Student: A cysteine sits amid the helical site on this target, the TrpR-like protein YerC/YecD from Oscillospiraceae, with tyrosines and basic residues around it. The binder is a 94-residue miniprotein.

Target: MQSVNSESLDRLYRVILQLKSIEECYDFFEDLCTIKELRDLSQRLDVAFLLDRGLSYQAVAGETGVSSATICRVKKCLDYGSGGYRRAIDRAGAPDEKGG

Starting binder: SEKEKKIKKAVLNYAAKYIEEMAENPGSKAFIMKDMEELAEFLEEEGVGGIMNEMRDAAKELAEEYEDEESFQKAFAELAKEYAEKIKEEAEAQ

The two are predicted to dock like this:
Amino acid sequence: MQSVNSESLDRLYRVILQLKSIEECYDFFEDLCTIKELRDLSQRLDVAFLLDRGLSYQAVAGETGVSSATICRVKKCLDYGSGGYRRAIDRAGAPDEKGG
Amino acid sequence: SEKEKKIKKAVLNYAAKYIEEMAENPGSKAFIMKDMEELAEFLEEEGVGGIMNEMRDAAKELAEEYEDEESFQKAFAELAKEYAEKIKEEAEAQ
């Protein structure tokens, strides 16, 4: 099965990889996304972190305001996904890089 | 296909766990009805939506039957307990 529009996705990812500060991320993603899209993205990431910490589904819903479907989709990605959430979570717990 | 069966079993169990938690604290009637629709959609995307479609439809009938929020929530909690078990059974049948 061939991926569609993989050249455009590569360009997007290369642009993201060149962001050098949280401020540049705010600028780029506010231009690229609607407020709703940003909220949705950040909520899914929050869900992944909270599920990894072992919170109940109701506790996750209460903290984030997301639906049960979102919790289940993120849980599926954590358990059977491509490793993207796992890598992000592991790196967030890594030794502090700013001190170096 | 063994991975597909494993994933189907897993997502059904995720849904059952969430529904068990809802039975203990259902939330508002509006939240429940929206959430049931979205959870049914998720399981449909995963190829195992039948049982959740049944629960959503049953919840819709309860919503029409019980206008009072508290009465609906109590009836829904009983439905949720029943369907959490049915969904676990469906997971085992995968």
């Amino acid at each position: 099965m061939q991926s569609v529009n993989s050249e455009s996705l590569d360009r997007l990812y290369r642009v993201i990889l060149q962001l050098k500060s949280i401020e540049e991320c705010y600028d780029f993603f506010e231009d690229l996304c609607t407020i709703k899209e940003l909220r949705d993205l950040s909520q899914r990431l929050d869900v992944a972190f909270l599920l990894d910490r072992g919170l109940s589904y109701q506790a996750v819903a209460g903290e984030t305001g997301v639906s049960s479907a979102t919790i289940c989709r993120v849980k599926k990605c954590l358990d059977y996904g491509s490793g993207g959430y796992r890598r992000a979570i592991d790196r967030a717990g890594a030794p502090d890089e700013k001190g170096g | 296909s063994e991975k597909e069966k494993k994933i189907k079993k897993a997502v059904l169990n995720y849904a059952a766990k969430y529904i068990e938690e809802m039975a203990e604290n259902p939330g508002s009637k509006a939240f429940i009805m929206k959430d049931m629709e979205e959870l049914a959609e998720f399981l449909e995307e995963e190829g195992v939506g039948g049982i959740m479609n049944e629960m959503r439809d049953a919840a819709k009938e309860l919503a029409e039957e019980y206008e009072d929020e508290e009465s609906f929530q109590k009836a829904f909690a009983e439905l949720a307990k029943e369907y959490a078990e049915k969904i676990k059974e469906e997971a085992e049948a995968q």

How do they meet?

Tutor: The binder's first helix runs past the target's Tyr80, Lys76 and Tyr57, while its second faces Ser68, Cys72 and Arg73. All structures and outcomes here are computed, with no experiment behind them. Each step edits binder residues in the parent, the best design so far.

Student: What comes of Val11 to Gly, Tyr14 to Asp and Tyr18 to Leu?

Tutor: They are predicted to impair binding. Gly11 loses valine's contact with the target's Lys76. Asp14 hydrogen-bonds to Tyr57 but gives up tyrosine's packing against Lys75 and Lys76 and its bond to Asp79. Leu18 still meets Tyr57 and Ser68. The parent stays.

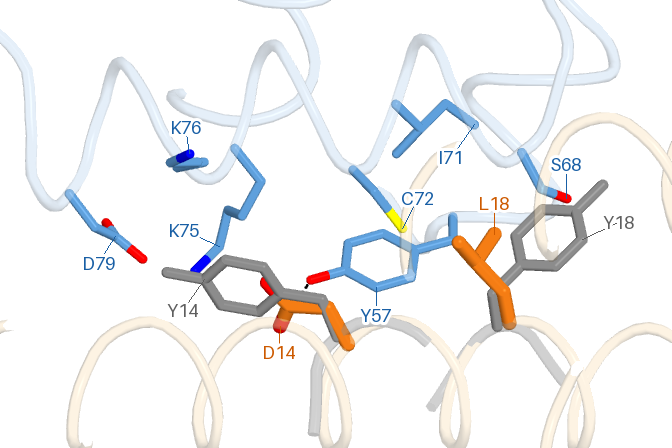
Tyr14 to Asp and Tyr18 to Leu near target Tyr57, Lys76 and Asp79, with old side chains gray, new ones orange and target residues blue. Only one of the repeated predictions is pictured each time, with dashes for its possible hydrogen bonds; the description keeps to bonds found in a majority of the models.

Student: And Glu21 to Met, Asn25 to Arg and Leu39 to Gln?

Tutor: This comes out behind in the prediction. Glu21 hydrogen-bonds to the target backbone at Tyr57 and Gln58, where a helix begins and a carboxylate can cap it. Methionine only packs there. Arg25, in the binder's loop, loses a bond to Gln58, and Gln39's new bond to Ser68 apparently cannot compensate.

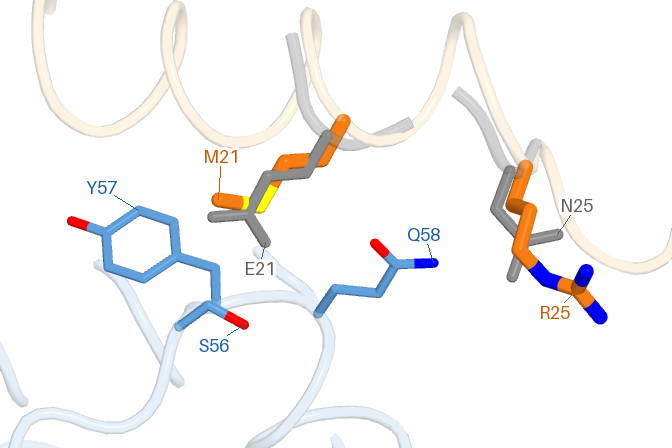
Glu21 to Met and Asn25 to Arg beside target Ser56, Tyr57 and Gln58.

Student: What about Lys6 to Leu, Val11 to His, Tyr18 to Ser and Asp35 to Thr?

Tutor: They are expected to reduce affinity sharply. The binder has no reliable placement, so only the old contacts can guide us. These residues touched the target's Tyr80, Lys76, Tyr57 and Ser68, so several supports may weaken at once.

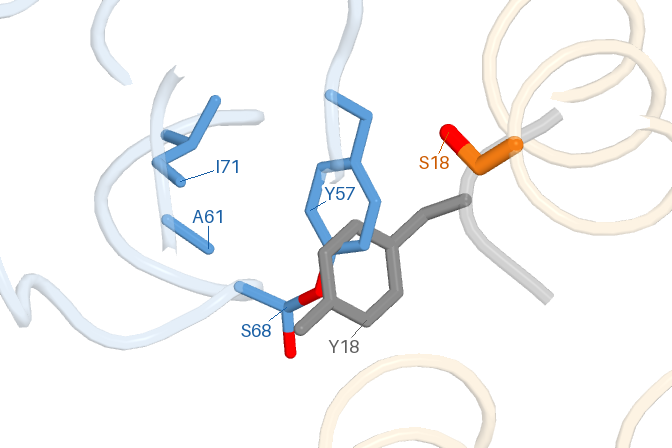
Tyr18 to Ser near target Tyr57, Ser68 and Ile71.

Student: Lys3 to Arg, Lys6 to Glu, Gly27 to Gln and Asp35 to Phe?

Tutor: That set is predicted to be helpful and becomes the parent. Arg3 adds a hydrogen bond to the backbone of the target's Tyr80, Glu6 still rests against that residue, and Gln27 grazes Gln58. Phe35 gives up aspartate's side-chain bonds to Ser68 but packs there and bonds through its own backbone. The binder's Asn25 gains a bond to Gln58, and Glu38 shifts its bond from Ser67 to Ser68's backbone. No single edit can be credited.

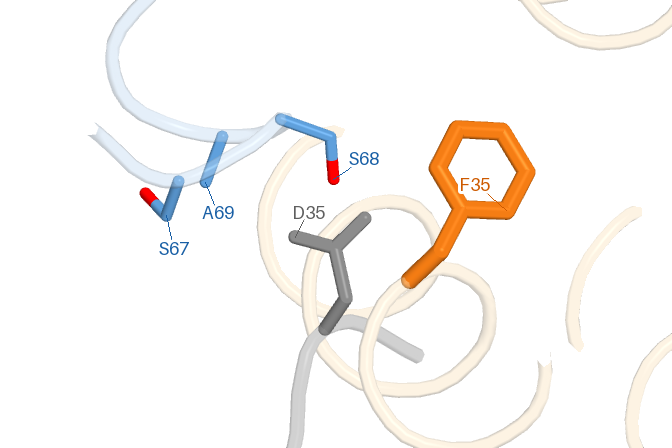
Asp35 to Phe beside target Ser67, Ser68 and Ala69.

Student: From that parent, Glu21 to Met, Asn25 to Gln and Phe42 to Ser?

Tutor: The prediction puts this far behind, with no dependable complex. Besides removing the Glu21 cap, it takes away a second-helix ring that covered the target's Ala69, Cys72 and Arg73. Serine is probably too small to substitute.

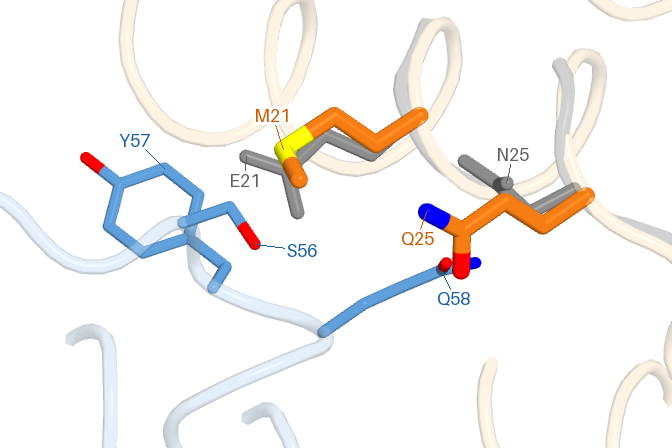
Glu21 to Met and Asn25 to Gln, overlaid on the parent's pose, near target Tyr57 and Gln58.

Student: How about Glu6 to Asn, Val11 to Asp, Tyr18 to Val and Phe42 to Arg?

Tutor: They are predicted to be very harmful, and the docking becomes uncertain. In this parent Tyr18 spans the target's Tyr57, Ser68 and Ile71, likely too far for valine. Asp11 and Arg42 also put charges where nonpolar side chains packed.

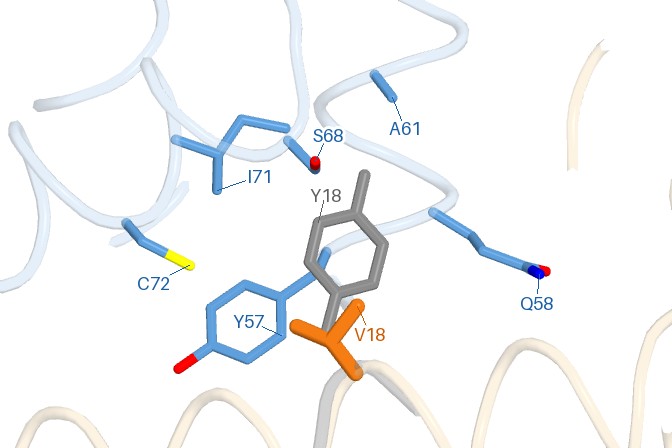
Tyr18 to Val, overlaid on the parent's pose, near target Tyr57, Ser68 and Ile71.

Student: Glu6 to Leu, Glu21 to Val and Leu39 to Met?

Tutor: Expect a steep drop in affinity, with no trustworthy model of the complex. Valine's side chain cannot hydrogen-bond to the target backbone as Glu21 did. Leu39 bonded to Ser68 through its backbone, which methionine shares, so position 21 is the likelier cause.

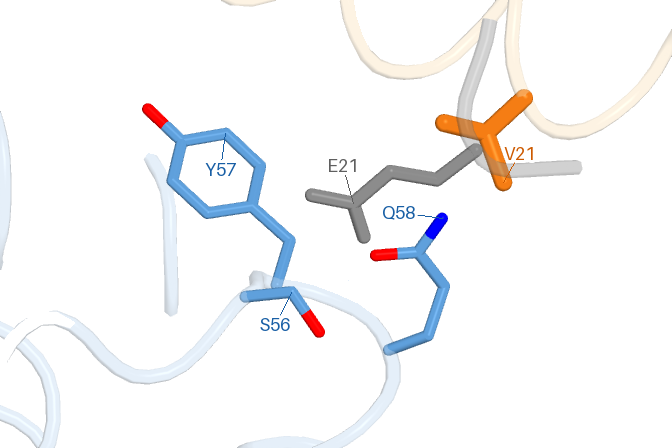
Glu21 to Val beside target Ser56, Tyr57 and Gln58.

Student: What of Tyr18 to Ile, Asn25 to Tyr, Phe42 to Ile and Glu45 to Asp?

Tutor: Binding is predicted to be severely impaired, and no clear arrangement emerges. Two broad rings become branched side chains that may cover less of the target. Asn25's bonds to Gln58 are at risk, and the shorter Asp45 may miss Glu45's salt bridge to Arg73.

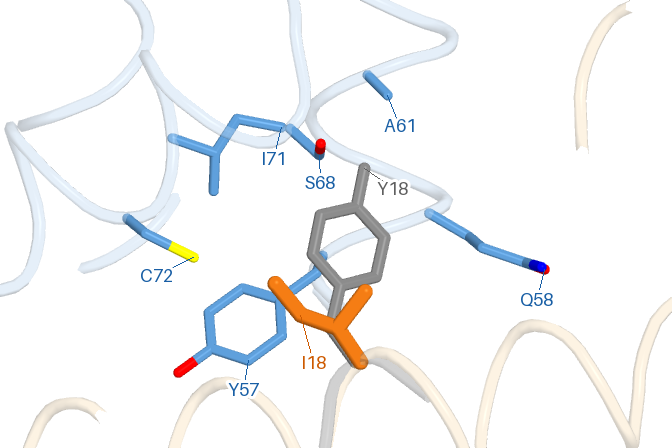
Tyr18 to Ile, overlaid on the parent's pose, near target Tyr57, Ser68 and Ile71.

Student: Tyr14 to Asp, Tyr18 to Lys, Glu41 to Tyr and Phe42 to Tyr?

Tutor: These fall far behind in the prediction, without a settled position on the target. Both first-helix tyrosines give way to charges, and Glu41's salt bridge to the target's Arg73 is removed. That hides whether position 42 tolerates an added hydroxyl.

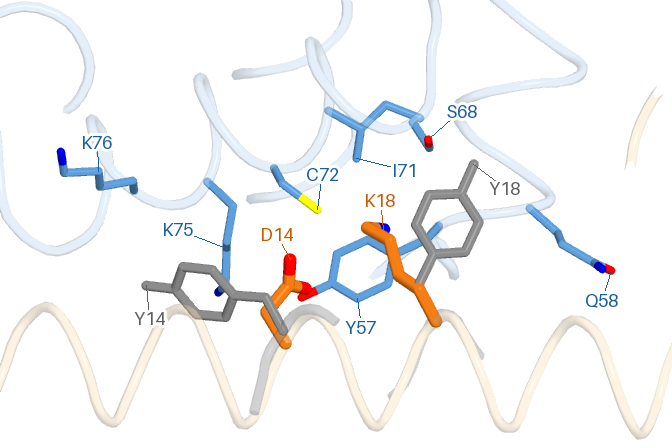
Tyr14 to Asp and Tyr18 to Lys, overlaid on the parent's pose, near target Tyr57, Lys75 and Lys76.

Student: And Ile7 to Leu, Tyr18 to His, Met22 to His and Glu46 to Trp?

Tutor: A large loss of affinity is expected, and the placement is doubtful. Tryptophan cannot replace Glu46's salt bridge to the target's Lys76, which Ile7 also touched. The histidines are more polar than the residues they replace, perhaps weakening packing at Tyr57 and Gln58.

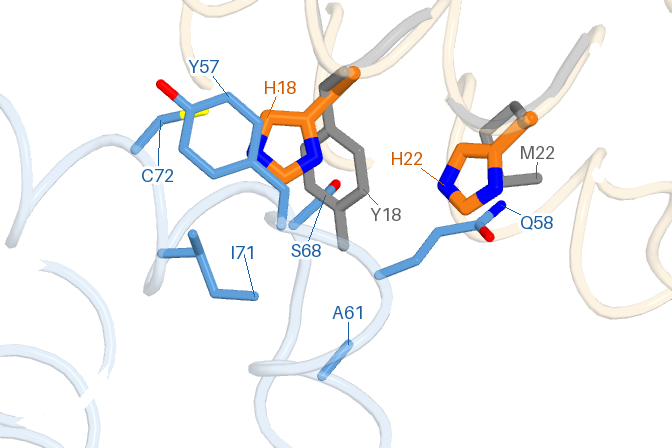
Tyr18 to His and Met22 to His, overlaid on the parent's pose, near target Tyr57, Gln58 and Ile71.

Student: What happens with Glu6 to Lys, Tyr18 to Phe and Ala30 to Lys?

Tutor: They are predicted to be harmful. Phe18 keeps the contacts with the target's Tyr57, Ser68 and Ile71, but Lys6 only brushes Tyr80, and position 30 stays off the interface. Added positive charge may suit this basic site poorly, though the missing hydroxyl could also matter.

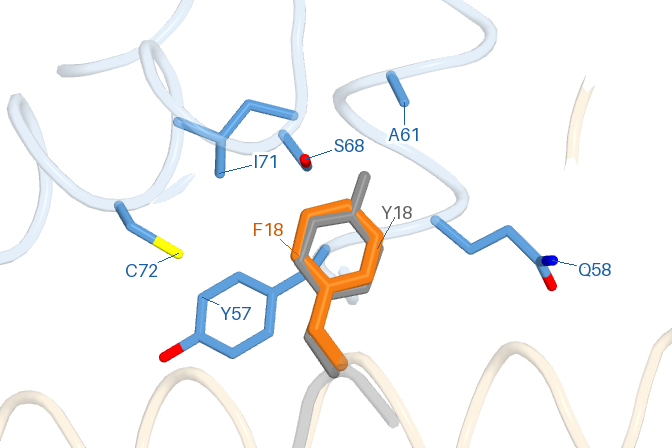
Tyr18 to Phe near target Tyr57, Ser68 and Ile71.

Student: Ile7 to Tyr, Phe42 to Leu and Glu45 to Gln?

Tutor: This is predicted to impair binding greatly, leaving no credible docking. The target's Arg73 loses both Phe42's ring and Glu45's charge, and the bulkier Tyr7 may crowd Lys76 and Tyr80.

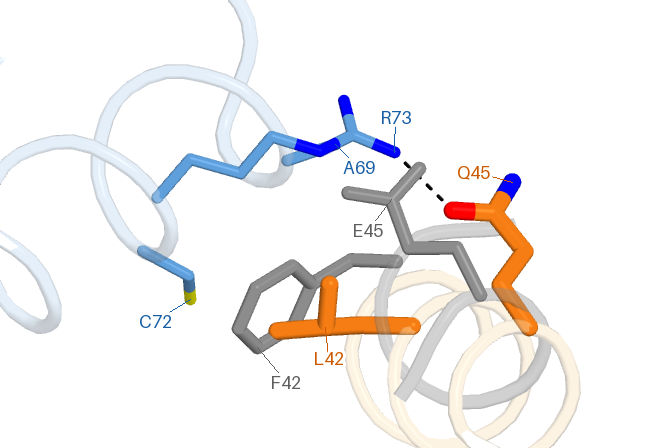
Phe42 to Leu and Glu45 to Gln beside target Ala69, Cys72 and Arg73.

Student: How do Arg3 to Glu, Glu21 to Asp and Phe35 to Leu fare?

Tutor: They come out far behind in the prediction. Glu3 loses the bond to the target's Tyr80, and Leu35 hardly reaches Ser68. Asp21 keeps the charge but, one carbon shorter, loses the backbone bonds at Tyr57 and Gln58, suggesting that length matters too.

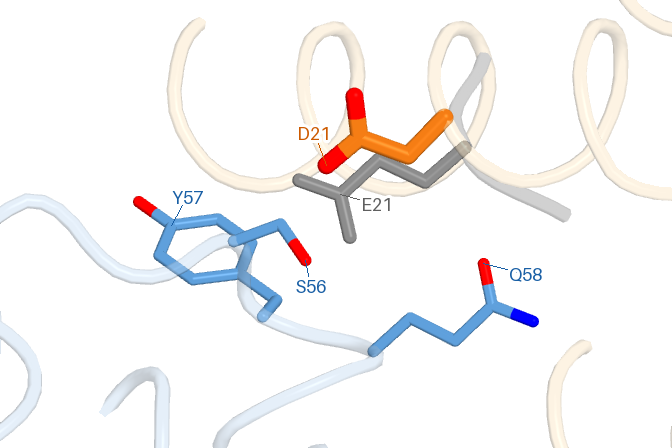
Glu21 to Asp beside target Ser56, Tyr57 and Gln58.

Student: Arg3 to Tyr, Glu21 to Arg, Asn25 to Leu and Gln27 to Met?

Tutor: Affinity is expected to be much reduced, and the complex cannot be modelled with confidence. Arginine donates hydrogen bonds where the target's helix start probably wants an acceptor. Leu25 has no polar side chain for Gln58, and Arg3's bond to Tyr80 may go too.

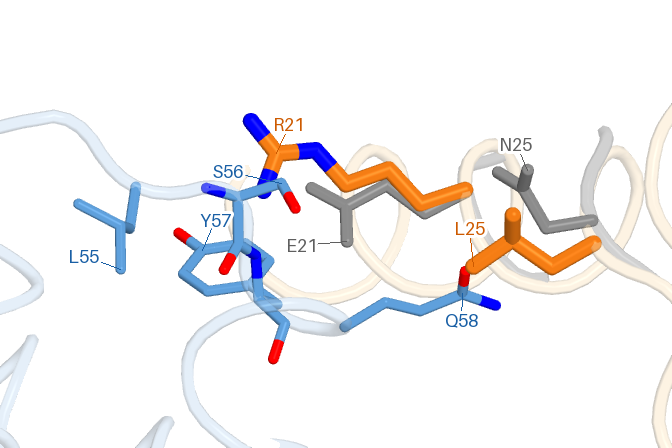
Glu21 to Arg and Asn25 to Leu, overlaid on the parent's pose, near target Ser56, Tyr57 and Gln58.

Student: What about Glu6 to Phe, Tyr18 to Leu and Met22 to Lys?

Tutor: The set is predicted to be strongly harmful, with no reliable fit. Leu18 kept its contacts in the first step, so it may not explain this alone. Phe6 adds bulk by the target's Tyr80, and Lys22 adds charge where methionine lay against Gln58.

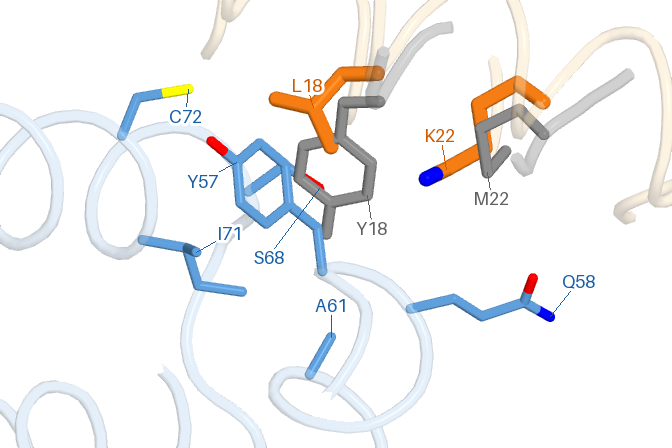
Tyr18 to Leu and Met22 to Lys near target Tyr57, Gln58 and Ile71.

Student: Glu6 to Leu, Tyr14 to Asp, Glu45 to Gln and Glu46 to Tyr?

Tutor: Predicted binding is heavily impaired, and the binder's position is unresolved. The salt bridges to the target's Arg73 and Lys76 are both removed, along with the ring that lay against Lys75 and Lys76. Asp14 is probably too short to reproduce that packing.

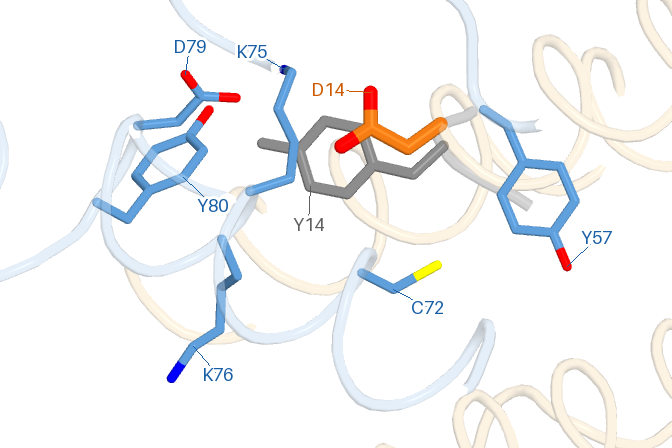
Tyr14 to Asp near target Lys75, Lys76 and Asp79.

Student: Then Tyr14 to Gln, Tyr18 to Val, Glu21 to Tyr and Glu46 to Gln?

Tutor: That lands far behind in the prediction, lacking a convincing complex. Two rings, the capping carboxylate and the salt bridge to the target's Lys76 vanish together. Glutamine can hydrogen-bond, but offers neither tyrosine's flat face nor glutamate's charge.

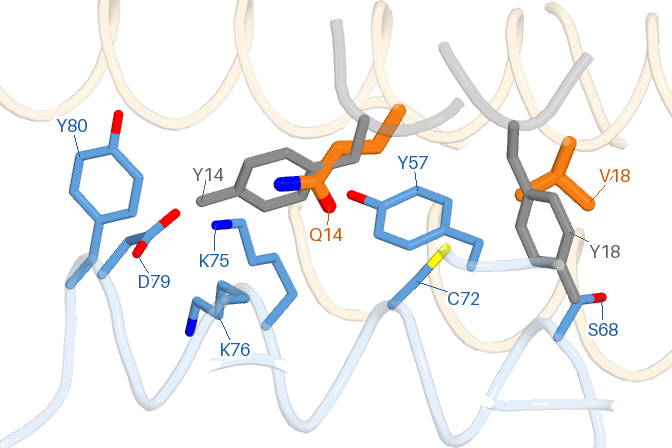
Tyr14 to Gln and Tyr18 to Val near target Tyr57, Lys76 and Asp79.

Student: Met22 to Val, Phe35 to Leu, Glu41 to Tyr and Phe42 to Leu?

Tutor: These are expected to reduce affinity greatly. Leu42 keeps the target's Cys72 but loses Ala69 and Arg73, and Tyr41 gives up a salt bridge to Arg73. Val22 and Leu35 only skim Gln58 and Ser68. New bonds from the binder's Tyr18 and Gln27 seem insufficient to offset this.

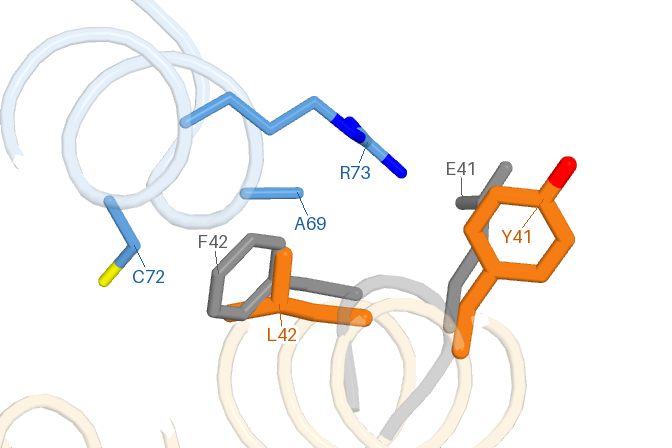
Phe42 to Leu and Glu41 to Tyr beside target Ala69, Cys72 and Arg73.

Student: And Lys17 to Glu, Gln27 to Glu and Glu65 to Lys?

Tutor: They are predicted to improve binding and are kept. Lys17 only packed against the target's Tyr57, whereas Glu17 also hydrogen-bonds to it. Glu27 still just grazes Gln58, position 65 in the third helix makes no lasting contact, and Asn25 loses one bond to Gln58. Glu17 is a plausible cause, but is not isolated.

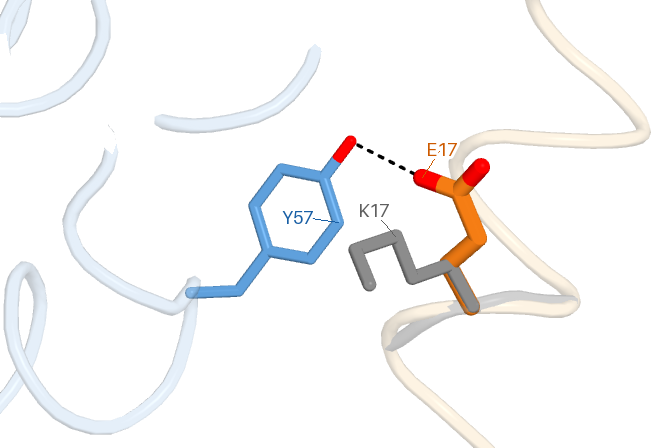
Lys17 to Glu beside target Tyr57.

Student: Which design is best overall?

Tutor: That one, which comes out far ahead of the start in the prediction, with a confidently modelled interface. It carries Lys3 to Arg, Lys6 to Glu, Lys17 to Glu, Gly27 to Glu, Asp35 to Phe and Glu65 to Lys.

Final binder: SEREKEIKKAVLNYAAEYIEEMAENPESKAFIMKFMEELAEFLEEEGVGGIMNEMRDAAKELAEKYEDEESFQKAFAELAKEYAEKIKEEAEAQ

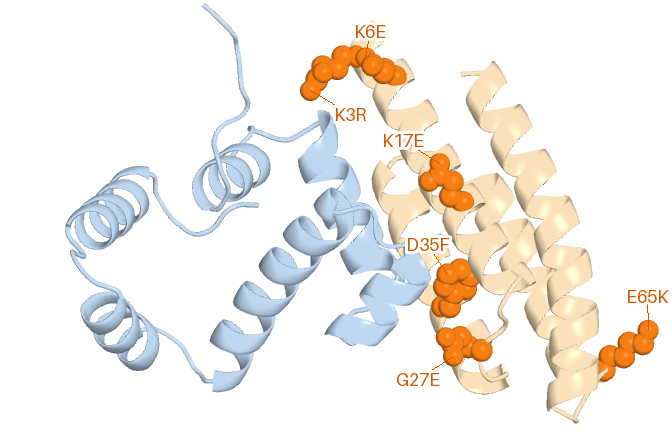
The final complex, with the target pale blue, the binder pale orange and side chains that differ from the start as orange spheres.

Student: So what does this target want from a binder?

Tutor: The predictions favor aromatic rings and well-placed acids. On the binder's first helix, that means Tyr14 against the target's Lys75, Lys76 and Asp79, Tyr18 across Tyr57, Ser68 and Ile71, and Glu21 reaching the backbone of Tyr57 and Gln58. On the second, they favor Phe42 over Cys72, with Glu45 and Glu46 pairing with Arg73 and Lys76. Arg3 by Tyr80, Glu17 by Tyr57 and Phe35 by Ser68 belong to favored combinations.

They disfavor shrinking those rings, shortening or replacing Glu21, and neutralizing the salt bridges. Since edits always came in groups, each preference remains an inference.